# Fitting a helical minibinder to the loops of YecD

This site on YecD, an uncharacterized isochorismatase family protein from Escherichia coli O157:H7, poses a mixed chemical problem. Its loops and short helical stretches set prolines and aromatic rings beside backbone groups and charged side chains. A binder has to cover the nonpolar surface without stripping water from polar groups and leaving them unpaired.

The target sequence is: MLELNAKTTALVVIDLQEGILPFAGGPHTADEVVNRAGKLAAKFRASGQPVFLVRVGWSADYAEALKQPVDAPSPAKVLPENWWQHPAALGATDSDIEIIKRQWGAFYGTDLELQLRRRGIDTIVLCGISTNIGVESTARNAWELGFNLVIAEDACSAASAEQHNNSINHIYPRIARVRSVEEILNAL

The starting binder, 85 residues long, is: GDDDDDDEELYAIYAAAEEFLYKVNYELDDPEEVAEALMEFLDIIGYGGYKAEMRALYKEDPEAFKRQGKRLAKFYIEWYESKRR

Every structure and every effect on binding described here comes from a computer model's assessment of the interface, and none has been measured.

## 1. Q68->M, R71->Y and W79->Y

The first variant makes Q68->M, R71->Y and W79->Y in binder helix 4, and it comes out behind the starting design in the prediction. Q68 hydrogen-bonds to the backbone of target L21, P22 and A24, whereas methionine only rests against target P22 and F23. Y71 still lies against target L21 and P22 but gives up the salt bridge to target D31, and Y79 loses the hydrogen bond to target E81. Losing polar partners is the likely cost, though no single substitution can be blamed. The starting design remains the baseline.

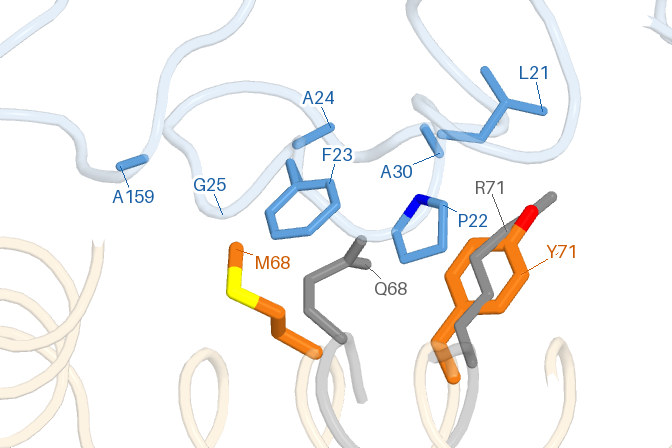
Q68->M and R71->Y near target L21 through G25, with old side chains in gray, new ones in orange and target residues in blue. Only one of the repeated predictions is pictured each time, with dashes for its possible hydrogen bonds; the description keeps to bonds found in a majority of the models.

## 2. E9->L, F41->L and Y50->E

Together, E9->L, F41->L and Y50->E come out ahead in the prediction and become the baseline. In helix 1, E9 only grazes target K77 and V78, while leucine settles against that valine, a reasonable nonpolar match. Position 41 in helix 2 has no consistent target contact either way, and E50 in helix 3 gives up most of the tyrosine's contact with target F23. The leucine is the visible gain, but this variant does not isolate it.

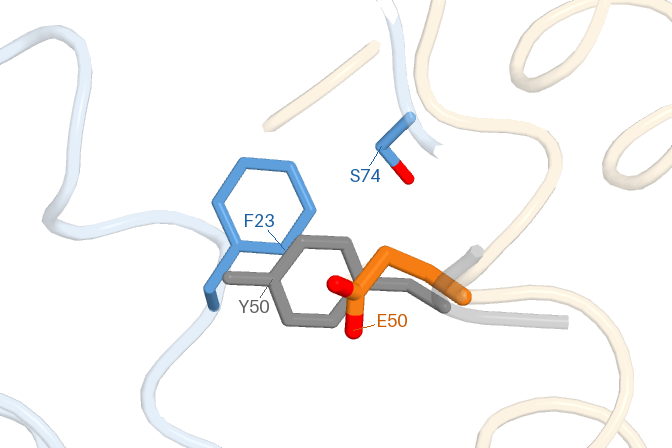
Y50->E beside target F23 and S74.

## 3. E53->D

The lone substitution E53->D puts the design ahead in the prediction and is carried forward. Both acids, in helix 3, touch target A159 and hydrogen-bond to target Q163, so the local contacts do not explain the gain. The shorter side chain may seat the binder differently: I44 and I45 acquire backbone hydrogen bonds to target K77, while G49 loses its bond to target P73.

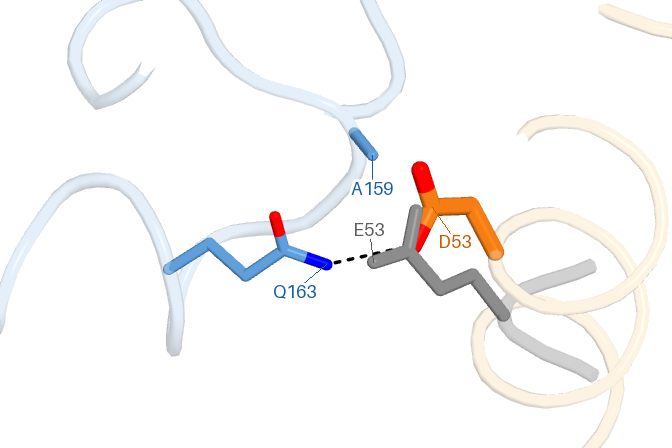
E53->D with target A159 and Q163.

## 4. D43->Y, E50->M and Q68->M

With D43->Y, E50->M and Q68->M, the prediction falls behind the baseline. Y43 finds no lasting partner, and M50 meets target F23 as the glutamate now does. Methionine at 68 again forfeits the hydrogen bonds to the target backbone. Both variants carrying it fare worse, which suggests that this stretch of the target suits an amide, although other substitutions accompany it each time.

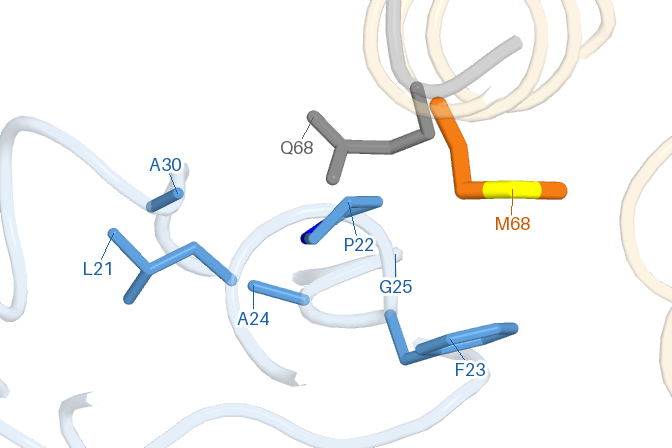
Q68->M alongside target L21 through G25.

## 5. Y47->F

Y47->F comes out level in the prediction and is not kept. This residue sits in the loop between binder helices 2 and 3. Without its hydroxyl, the ring stays on target F23 and trades target A76 for W83. Binder G49 regains its backbone bond to target P73 while I44 and I45 lose theirs to target K77, so gains and losses may cancel.

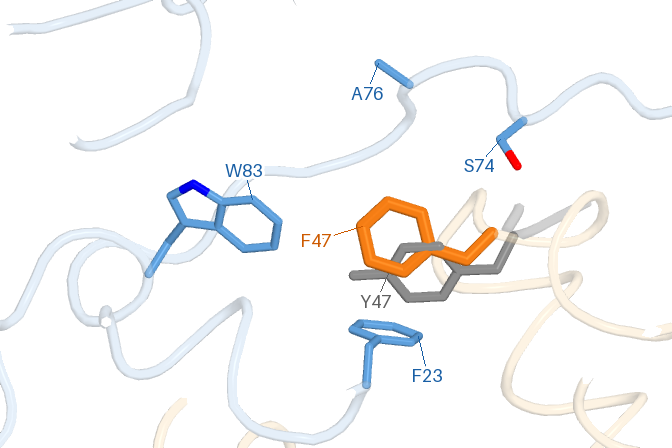
Y47->F among target F23, S74, A76 and W83.

## 6. Y47->F, M54->F and R84->M

Combining Y47->F with M54->F and R84->M brings the design slightly ahead in the prediction, making it the baseline. F47 behaves as before, and neither residue at 84 engages the target. In helix 3, F54 reaches target F23, where the methionine had no consistent contact. Since Y47->F alone is neutral, this added aromatic contact is a plausible source of the small gain, though R84->M cannot be excluded.

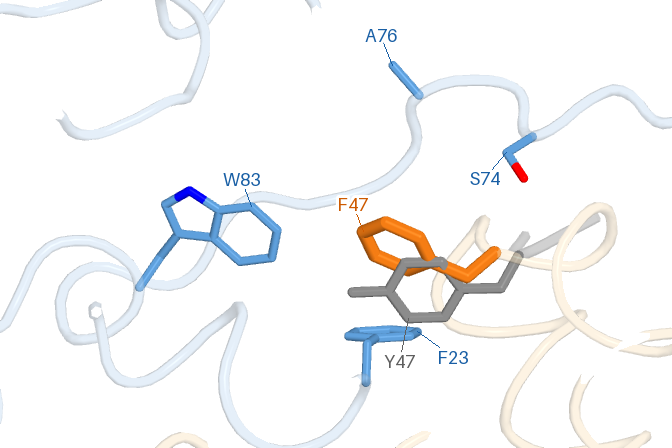
Y47->F and the surrounding target F23, S74, A76 and W83.

## 7. A15->E

A15->E leaves the prediction essentially unchanged, and the baseline stands. Neither side chain at this helix 1 position holds a target contact, so the added charge presumably has little to act on. Small shifts around binder L57 and R67 bring no net benefit.

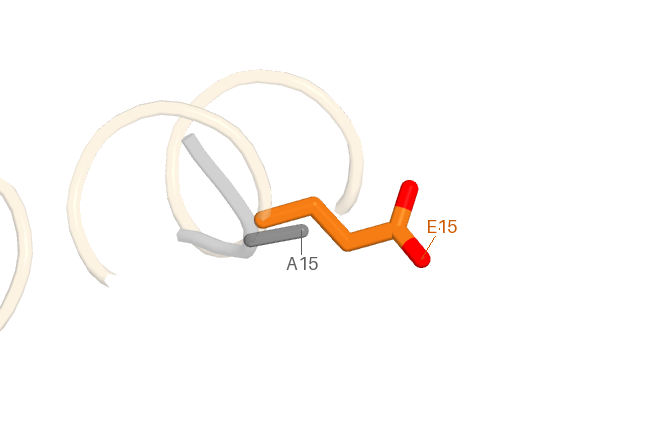
A15->E, with no target residue close enough to be drawn.

## 8. L42->M, W79->T and K83->R

The variant bearing L42->M, W79->T and K83->R comes out far behind in the prediction. W79 spans target V78 and P80 and hydrogen-bonds to target E81. The much smaller threonine keeps the proline contact and bonds to the backbone of E81, but no longer reaches the valine. R83, though still positive, loses the lysine's salt bridge to target E81. M42 gains contact with target F23, and the whole binder shifts position. A loosened hold at this end of helix 4 is a reasonable reading, with the individual contributions unresolved.

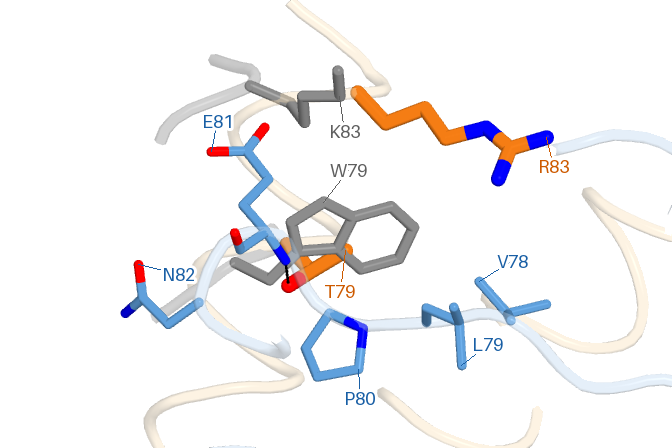
W79->T and K83->R facing target V78 through N82.

## 9. E50->F

On its own, E50->F edges slightly ahead in the prediction and joins the baseline. Both side chains touch target F23, and binder I13 picks up a contact with target V78. A ring may fit comfortably with binder F47 and F54 around the target's phenylalanine. Any preference looks modest, since variant 2 advanced while removing a tyrosine here.

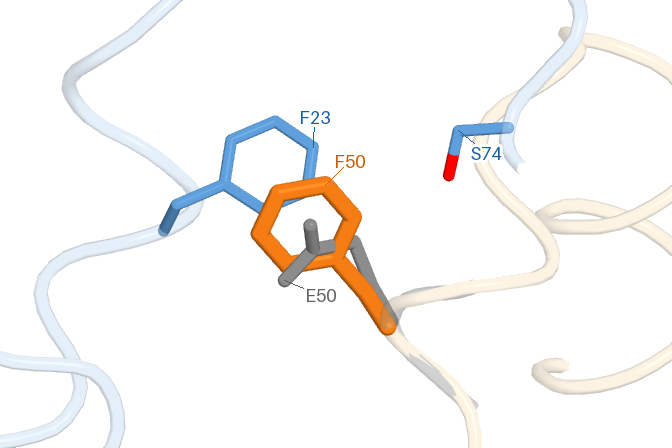
E50->F next to target F23 and S74.

## 10. F50->E, P62->K and K66->L

The reversal F50->E, accompanied by P62->K and K66->L, finishes about even in the prediction, so the baseline keeps F50. Glutamate still contacts target F23, and positions 62 and 66 in helix 4 have no regular target partner before or after. Either those substitutions offset a small loss or position 50 matters little here.

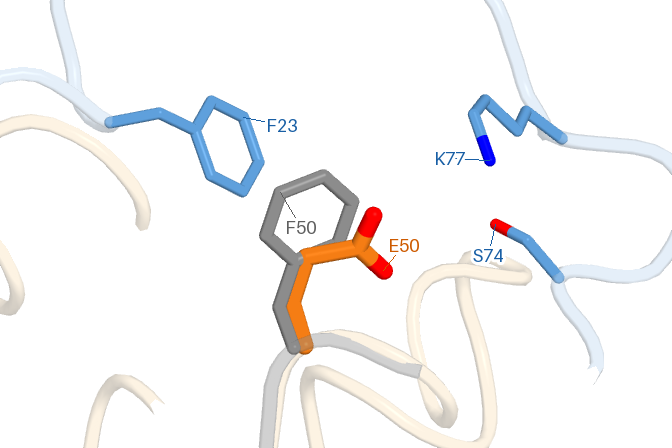
F50->E near target F23, S74 and K77.

## 11. L9->E

Restoring the starting residue with L9->E comes out neither ahead nor behind in the prediction, and leucine stays. By now L9 only brushes target K77, and glutamate is similarly peripheral. Whatever the leucine contributes in variant 2, it seems dispensable in this setting: a contact can fade as the rest of an interface changes.

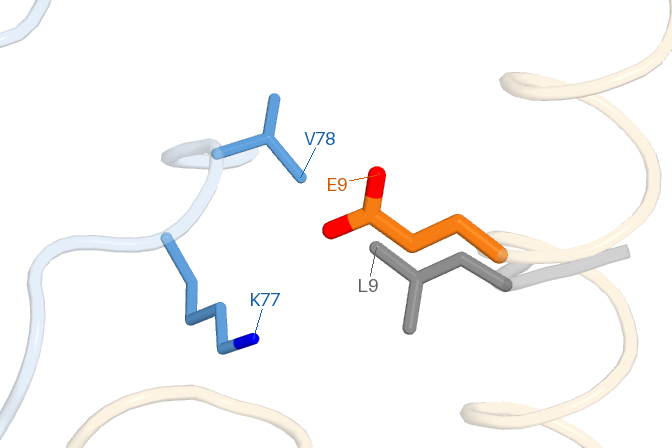
L9->E beside target K77 and V78.

## 12. F50->S, R55->Y and R71->Y

The prediction places F50->S, R55->Y and R71->Y behind the baseline. Serine still touches target F23, with less surface to offer, and position 55 stays off the interface. As in variant 1, Y71 preserves the contacts with target L21 and P22 but cannot form the salt bridge to target D31. That repetition suggests the arginine's charge is useful, although the lost ring at 50 may also count.

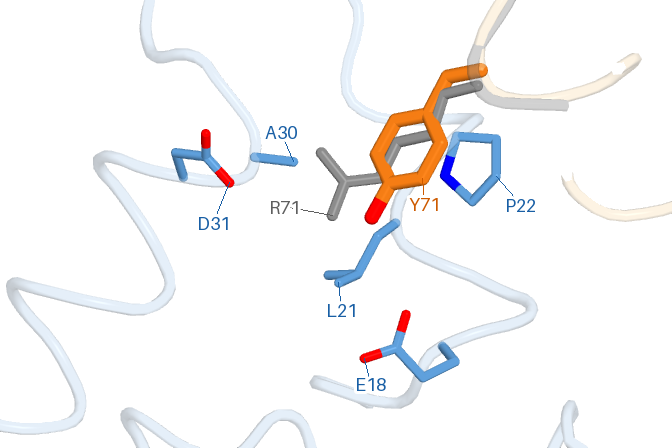
R71->Y with target L21, P22 and D31.

## 13. F47->M, E60->D and W79->Y

F47->M, E60->D and W79->Y together run level with the baseline in the prediction and are not adopted. Methionine covers target F23 and W83 as F47 does. Shortening the acid at 60 removes a hydrogen bond to the backbone of target A161, but also withdraws a negative charge from target E162, perhaps an even trade. Y79 still spans target V78 and P80 without bonding to target E81. Set beside variant 8, this hints that a broad ring matters more at 79 than the hydrogen bond.

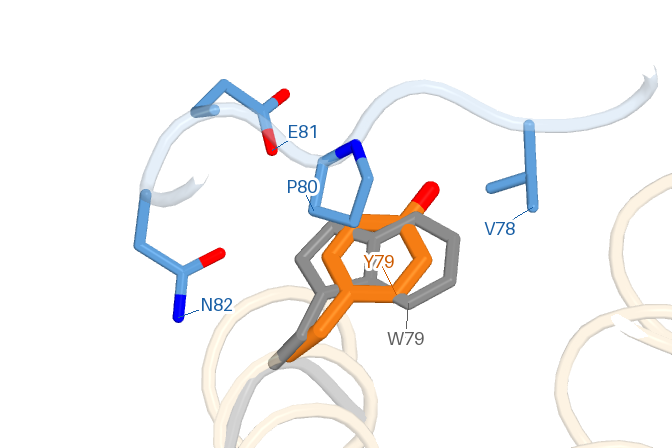
W79->Y opposite target V78, P80, E81 and N82.

## 14. L9->E, D53->E and F75->L

A variant with L9->E, D53->E and F75->L ends up behind in the prediction. In helix 4, F75 bridges target E18 and G19 on one side and target P80, N82 and W83 on the other. Leucine adds a backbone hydrogen bond to target N82 but loses G19 and W83. E53 undoes an earlier gain and here lacks the hydrogen bond to target Q163. Because L9->E alone is neutral, the cost probably lies at 53, 75 or both.

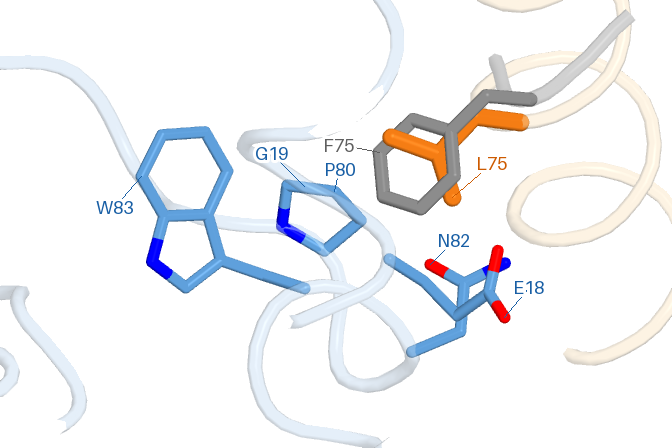
F75->L amid target E18, G19, P80, N82 and W83.

## The best design and what the site asks for

Variant 9 is the best overall and comes out far ahead of the start in the prediction, with a confidently modelled interface. Its net substitutions are E9->L, F41->L, Y47->F, Y50->F, E53->D, M54->F and R84->M.

Its sequence is: GDDDDDDELLYAIYAAAEEFLYKVNYELDDPEEVAEALMELLDIIGFGGFKADFRALYKEDPEAFKRQGKRLAKFYIEWYESKMR

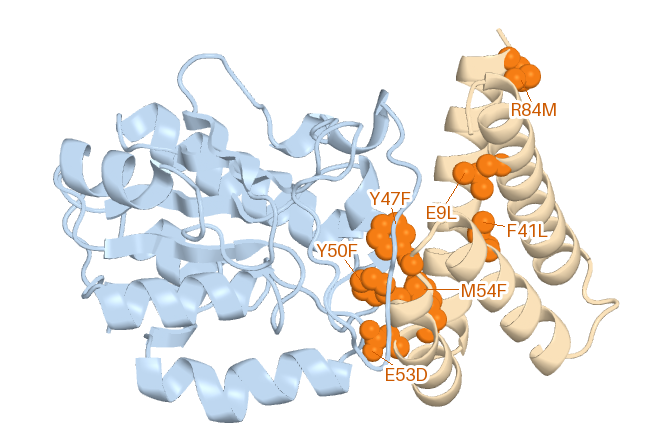
The final complex, with the target pale blue, the binder pale orange and side chains that differ from the start as orange spheres.

The predictions favor a nonpolar collar around target F23, supplied by binder F47, F50, F54 and L72, with some latitude at 47 and 50. They also favor large rings along the target's V78 to W83 segment, where binder F75, Y76 and W79 gather around target P80.

Around these patches, the favored design keeps specific polar partners: an amide at 68 for the backbone of target L21, P22 and A24, arginine at 71 for target D31, lysine at 83 for target E81, and the shorter acid at 53 for target Q163. Binder G49 adds backbone bonds to target P73 and S74.

The changes to avoid are those that remove helix 4's amide or salt bridges, or replace its rings with smaller side chains. That evidence comes from combined substitutions, so it speaks more firmly for the group than for any one residue. Overall, the predictions favor preserving that face of helix 4 while refining the fit of helix 3.